Researcher: Which surface of the target, a YCII-related domain-containing protein, does this nanobody cover?

Target sequence: MKYLVMIQGTQASYDAMEGRPSPGNPVWSEADLAAMFAHMGAINDDLAETGELVDGNGLAAPAQSRTVLAGPDGKPVITDGPYGETKEVLAGYWVVDCASLERVTEIAARVVACPEPEGSTPSPVVIRPIDSGPEA

Starting nanobody: QVQLVETGGGLVQPGGSLRLSCAASGFTSSDAGSGWARQVPGKGLEWVSRIYNFNYIKYQDSVKGRFTISRDNAKSTVYLQMNSLKPEDTAVYYCAKLTYIGGEVTALWGQGTQVTVSS

Predicted complex (target, then binder):
Amino acid sequence: MKYLVMIQGTQASYDAMEGRPSPGNPVWSEADLAAMFAHMGAINDDLAETGELVDGNGLAAPAQSRTVLAGPDGKPVITDGPYGETKEVLAGYWVVDCASLERVTEIAARVVACPEPEGSTPSPVVIRPIDSGPEA
Amino acid sequence: QVQLVETGGGLVQPGGSLRLSCAASGFTSSDAGSGWARQVPGKGLEWVSRIYNFNYIKYQDSVKGRFTISRDNAKSTVYLQMNSLKPEDTAVYYCAKLTYIGGEVTALWGQGTQVTVSS
């Protein structure tokens, strides 16, 4: 069964990675970035080895997003930019093909253990099953 | 052991383009990403660009919009596309692989490739 494993973040957490700290979002050093990405890479390698990895990507900061809403007269309303600096949005994801939710929870626990700078406010890792339709 | 081999350097006129390649052989655990640094004559070694896992990319301000780093994991190769080259870009360019072991970041360096931008 396939699951989406979601890492949440904020514009403020992206800013801290770029050297702009805020309360709960200390600056990330080069060593902090390397530690985090090595941890994530090790998770990827292990999931690929077990055949559980389907996909995985990091996303650009919310400041680079575009929102499209239905508008009057069938014309869309388009808004560029972030949803507020403290609003949690999807920062990255995995799609995994695992035998059980218990297995995906083990993977998510490992993602939660990813190293962060001292004083960081933790963000949750969210698991969503992916609808696959009728099973054979 | 990991070995890094840079290619694609050379002589080019101002405004020209070059594409550097860095092929890695061997396996390294704790891989955090890759990058390009350069040794400008009369200056120290400086980072040009880094590409981390999940394609988190950083550029030196002087090259933003002109240089593009990319990676082909199937070929274990990192690229630096250099456009709109200026005489100030003349340097020896080194490929690096970033590793994180025992709480420390280290870089494994290639031997370098010369880029000369001159009329």

Modeller: It covers a helical surface of alanines, larger hydrophobic residues and glutamates, plus an adjoining patch of strands. All structures here are modelled, and the binding effects are predictions from scoring them, not measurements. Numbering is sequential along each chain, with no antibody scheme.

Researcher: Binder Y56, in CDR2, rests against target M17, L33 and F37 and hydrogen-bonds to E18. What does Y56K do?

Modeller: It is far inferior to the start by the score, and cannot be placed reliably. Lysine could pair with the glutamate, but that probably cannot replace the ring's broad hydrophobic contact.

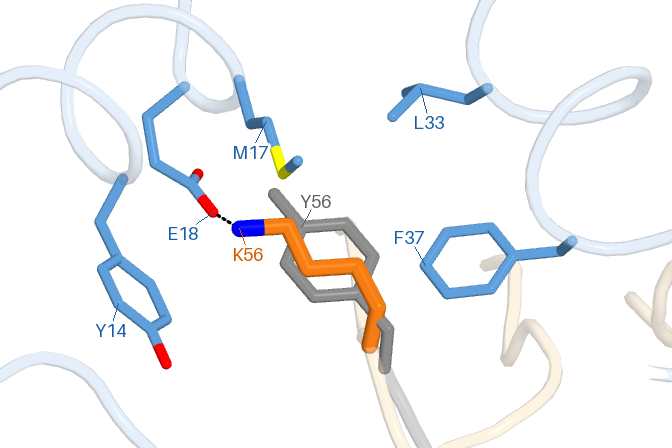
Y56K near target Y14, M17, E18, L33 and F37, with the old side chain gray, the new one orange and target residues blue. These views use one predicted model apiece and draw its polar contacts as dashes; a bond that most other predictions lack is treated as absent in the text.

Researcher: A32M+Y56I keeps that position hydrophobic and lengthens a CDR1 alanine touching target A34 and A38. How does it fare?

Modeller: By the score it is inferior, and its pose is uncertain. Isoleucine lacks the ring and hydroxyl, while methionine may crowd the helix; either could be responsible.

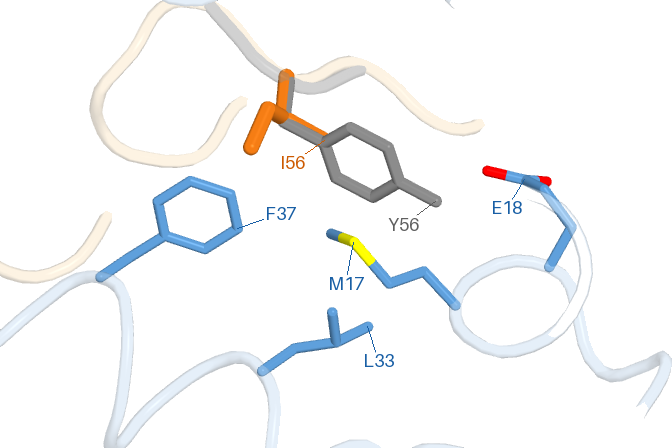
Y56I, laid onto the earlier design's pose, with target M17, E18, L33 and F37.

Researcher: Binder F54 contacts target M40, N44, G56, N57, G58 and W94. What about changing it alongside the tyrosine, in F54M+Y56L?

Modeller: That variant is far inferior by the score, with no dependable pose. Both replacements are hydrophobic, which suggests that shape or hydrogen bonding matters too.

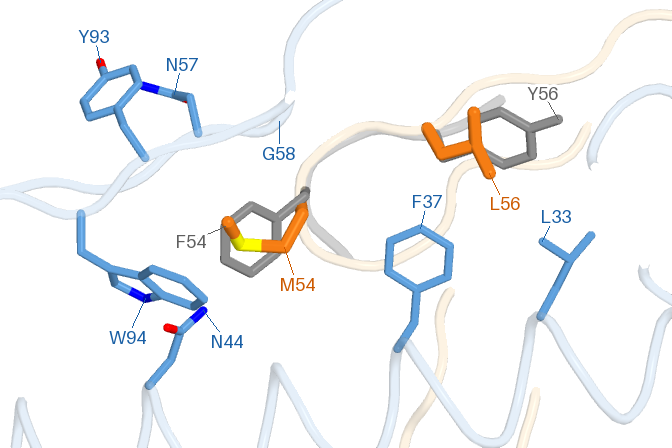
F54M+Y56L with target L33, F37, N44, N57, G58, Y93 and W94.

Researcher: Also in CDR2, Y52 hydrogen-bonds to target E30 and lies against L33 and F37. And Y52V?

Modeller: Far inferior by the score. The prediction settles on no clear arrangement, but valine is presumably too short to span those residues, and its side chain cannot hydrogen-bond.

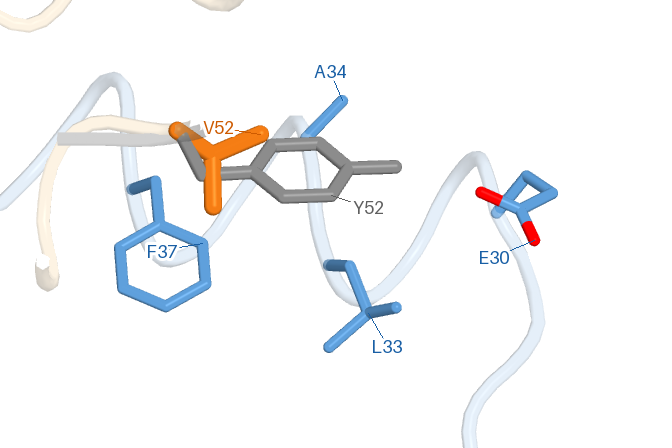
Y52V, laid onto the earlier design's pose, with target E30, L33, A34 and F37.

Researcher: D31E+Y52L puts leucine there and extends binder D31, which grazes target F37 and A38. What happens?

Modeller: The pair comes out far inferior by the score, with unresolved contacts. Given Y52V, losing the tyrosine is the likelier cause, though D31E is not tested alone.

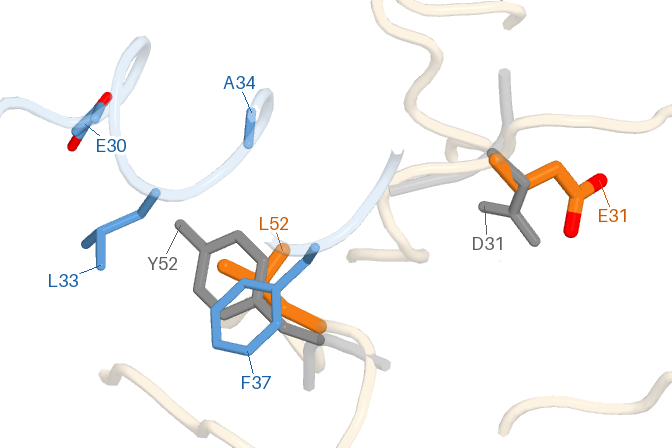
D31E+Y52L with target E30, L33, A34 and F37.

Researcher: In CDR3, Y100 covers target A34, A35 and A38. How does Y100D compare?

Modeller: It is inferior by the score and lacks a trustworthy pose. Those alanines probably suit a flat ring, while offering nothing to compensate a partly buried charge.

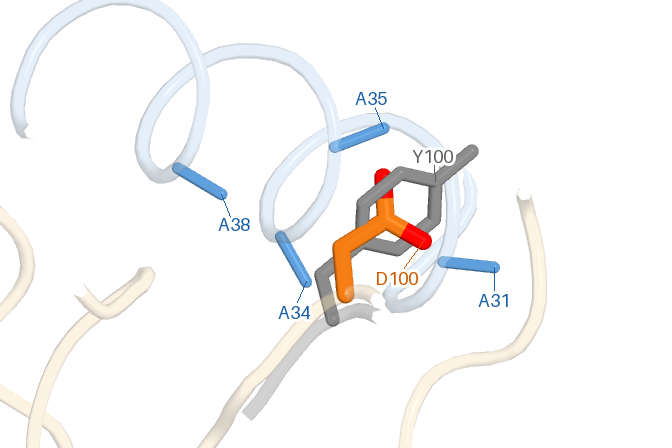
Y100D with target A31, A34, A35 and A38.

Researcher: What if Y52T+Y100M replaces both the tyrosine at target E30 and the one over the alanines?

Modeller: The result is far inferior by the score. No reliable placement emerges, plausibly because the helix loses both rings, but their shares cannot be separated.

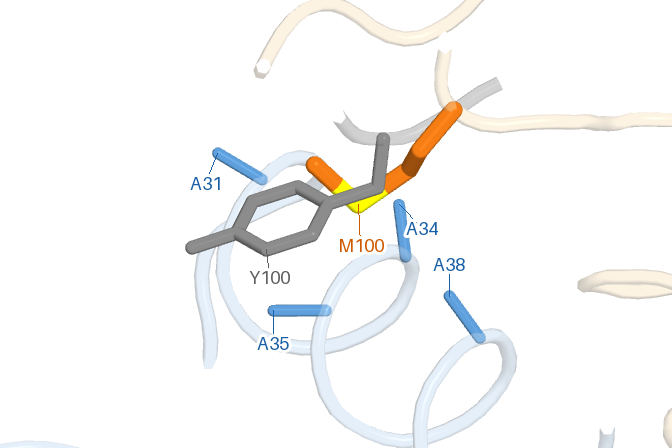
Y100M with target A31, A34, A35 and A38.

Researcher: Binder S30, in CDR1, only brushes target A38. What comes of S30G?

Modeller: This variant is superior by the score and becomes the current lead. Glycine still just brushes that alanine. Elsewhere, binder R50 gains close contact with target E30, while binder Y52 loses its hydrogen bond to it. Glycine may let the loop settle differently, but the contacts give no clear explanation.

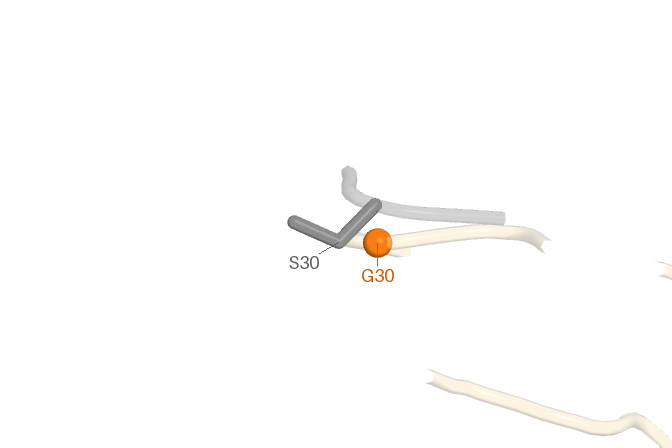
The binder's S30G mutation in close-up.

Researcher: With S30G carried forward, what about L98E, at a CDR3 leucine with no consistent target contact?

Modeller: It is inferior to the current lead by the score. The glutamate skims target E30 and A34. Like charges might be unfavorable in this setting, though such faint contact is weak evidence.

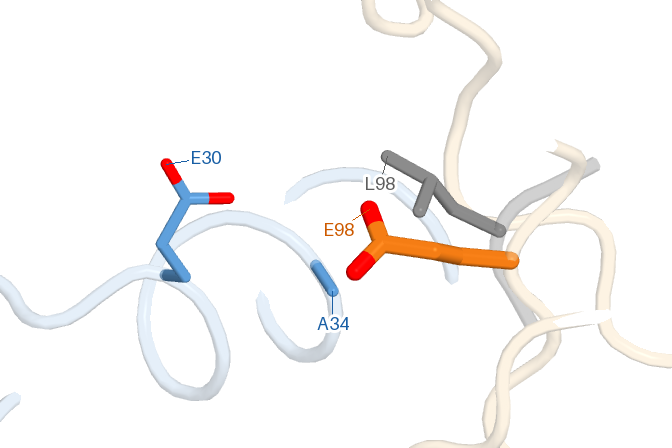
L98E with target E30 and A34.

Researcher: In the current lead, F54 nestles against target M40, N44, N57 and W94. What does F54L do?

Modeller: By the score, it is far inferior. Leucine gives up those partners and touches target F37 instead. The larger, flat ring seems necessary to reach between helix and strands.

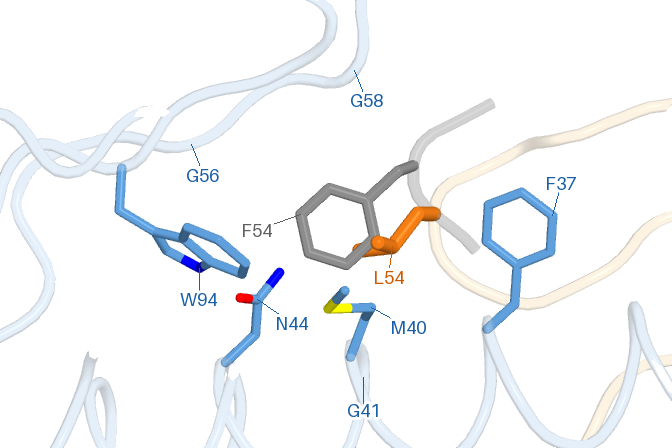
F54L with target F37, M40, G41, N44, G56, G58 and W94.

Researcher: A32F+G102D changes the alanine facing target A34 and A38, and a CDR3 glycine with no regular partner. How does that rank?

Modeller: Inferior by the score. Phenylalanine keeps the alanine's contacts and adds target F37, while the aspartate finds no lasting partner. However, binder N53 stops packing against target F37, and binder V105 loses target A31. The added bulk may displace its neighbours.

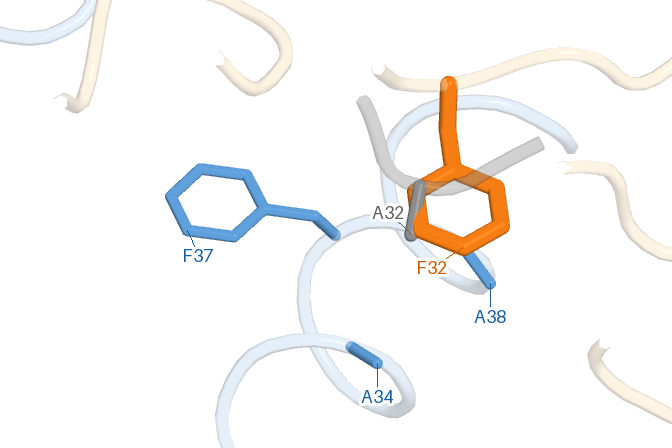
A32F with target A34, F37 and A38.

Researcher: Binder Y56 now hydrogen-bonds to the backbone of target M17, besides its original contacts. What about Y56L alone?

Modeller: That mutation is far inferior by the score. Leucine retains target L33 and F37 but loses M17 and E18, and binder R50 no longer packs against target E30. Tyrosine's reach and hydroxyl probably matter as well as its hydrophobicity.

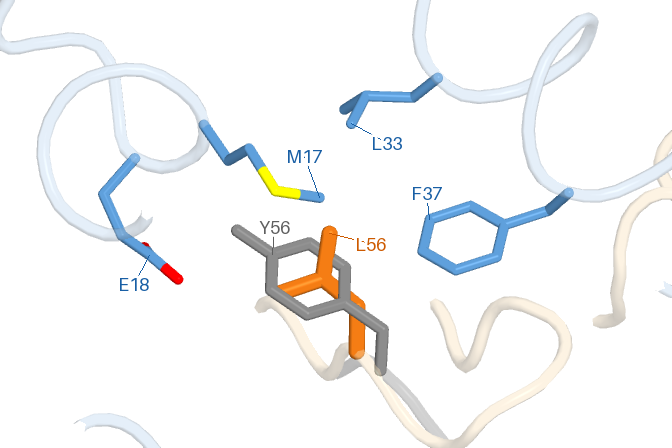
Y56L with target M17, E18, L33 and F37.

Researcher: And G102D by itself, at that unengaged glycine?

Modeller: It is about level by the score, so the current lead stays. The aspartate makes no persistent contact either. This points to A32F as the likely liability in the earlier pair.

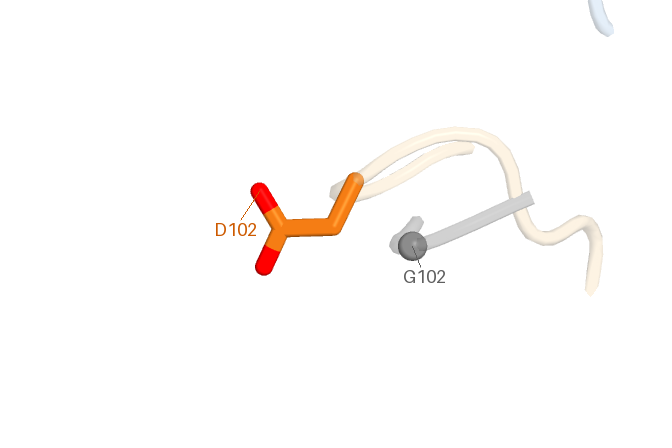
The binder's G102D mutation in close-up.

Researcher: Y56R puts a long, positive side chain where tyrosine bonds to target M17 and E18. What is the outcome?

Modeller: The variant is far inferior by the score, and its docking is uncertain. As with lysine, a possible salt bridge apparently cannot substitute for the ring's fit.

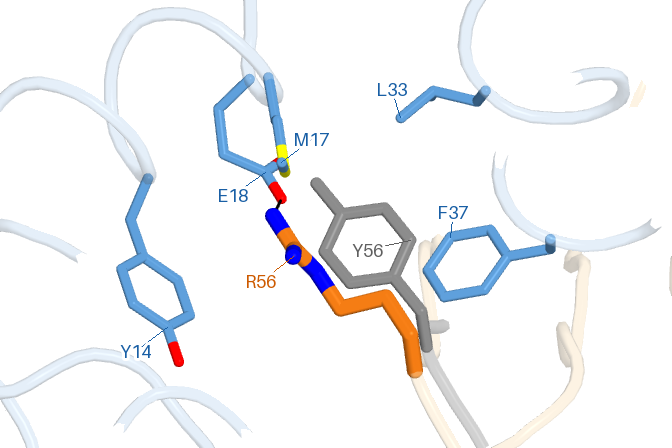
Y56R with target Y14, M17, E18, L33 and F37.

Researcher: Binder G33, in CDR1, has no stable contact with the target. What does G33A give?

Modeller: A variant superior by the score, which becomes the current lead. Alanine does not engage the target either, so contacts leave the gain unexplained. Its methyl might steady the loop or fill space within the nanobody.

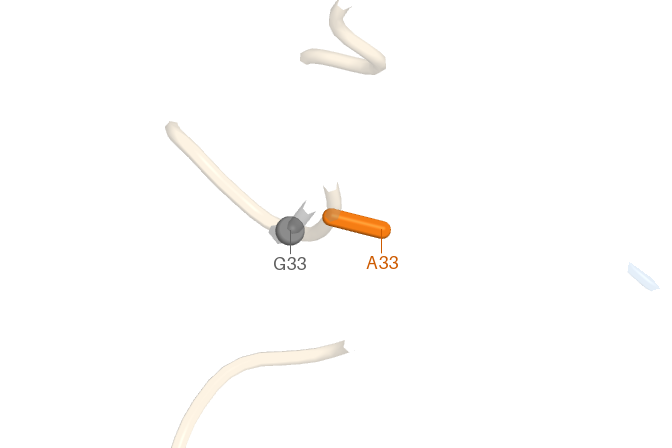
The binder's G33A mutation in close-up.

Researcher: On top of S30G+G33A, how about S34T+L98E? Binder S34 has no sustained target contact, and L98 here lightly touches target E30.

Modeller: By the score the pair is superior, and both mutations are kept. Threonine makes no regular contact, while binder E98 presses against target E30 despite their like charges. Binder Y52 gains packing against that same residue, and binder Y56 loses target L33. L98E was inferior earlier, so S34T or G33A may change how it fits, or threonine may outweigh its cost. No variant separates these possibilities.

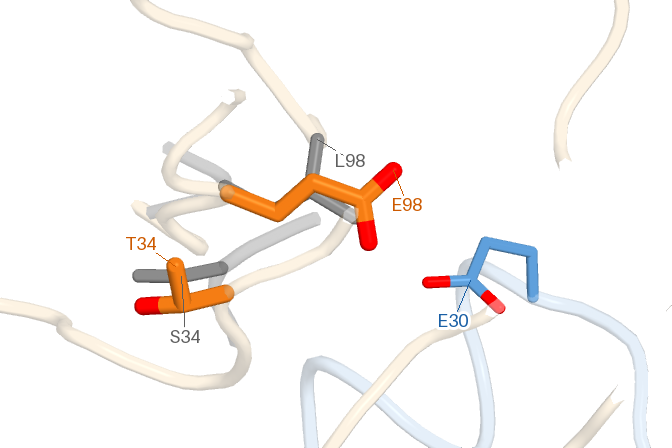
S34T+L98E with target E30.

Researcher: Which design ranks highest overall?

Modeller: The one carrying S30G+G33A+S34T+L98E. It is far superior to the start by the score, and its interface is predicted with confidence.

Its sequence: QVQLVETGGGLVQPGGSLRLSCAASGFTSGDAATGWARQVPGKGLEWVSRIYNFNYIKYQDSVKGRFTISRDNAKSTVYLQMNSLKPEDTAVYYCAKETYIGGEVTALWGQGTQVTVSS

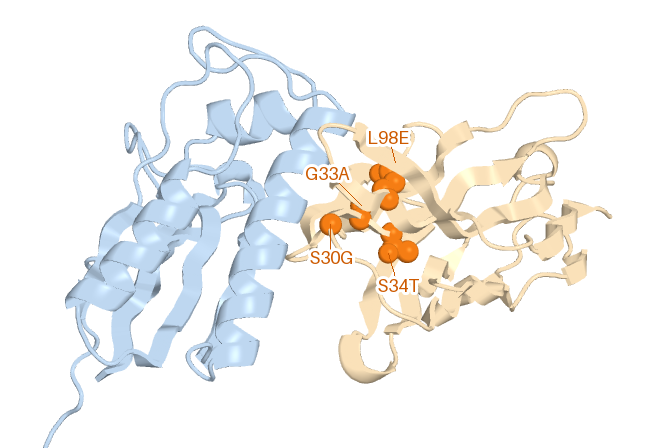
The whole final complex, with the target pale blue, the binder pale orange and side chains that differ from the start as orange spheres.

Researcher: What does this target want from a binder?

Modeller: The predictions favor an aromatic CDR2. Binder Y52 covers target L33 and F37 and, in the final design, hydrogen-bonds to E30. Binder F54 reaches target M40, N44 and the strands around W94. Binder Y56 lays its ring against target M17 and F37 while hydrogen-bonding to E18 and the M17 backbone.

Polar side chains support these rings: binder R50 forms a salt bridge with target E30, and binder N53 and K58 bond to the backbones of target F37 and M17, respectively. In CDR3, Y100 and V105 provide hydrophobic cover for the helix's alanines.

The predictions also favor small residues in CDR1, with glycine at 30 and alanine at 32 and 33. They support binder E98 only in the company of A33 and T34. They disfavor aliphatic or charged replacements for the CDR2 rings, aspartate over the alanine patch and, probably, bulk at binder position 32.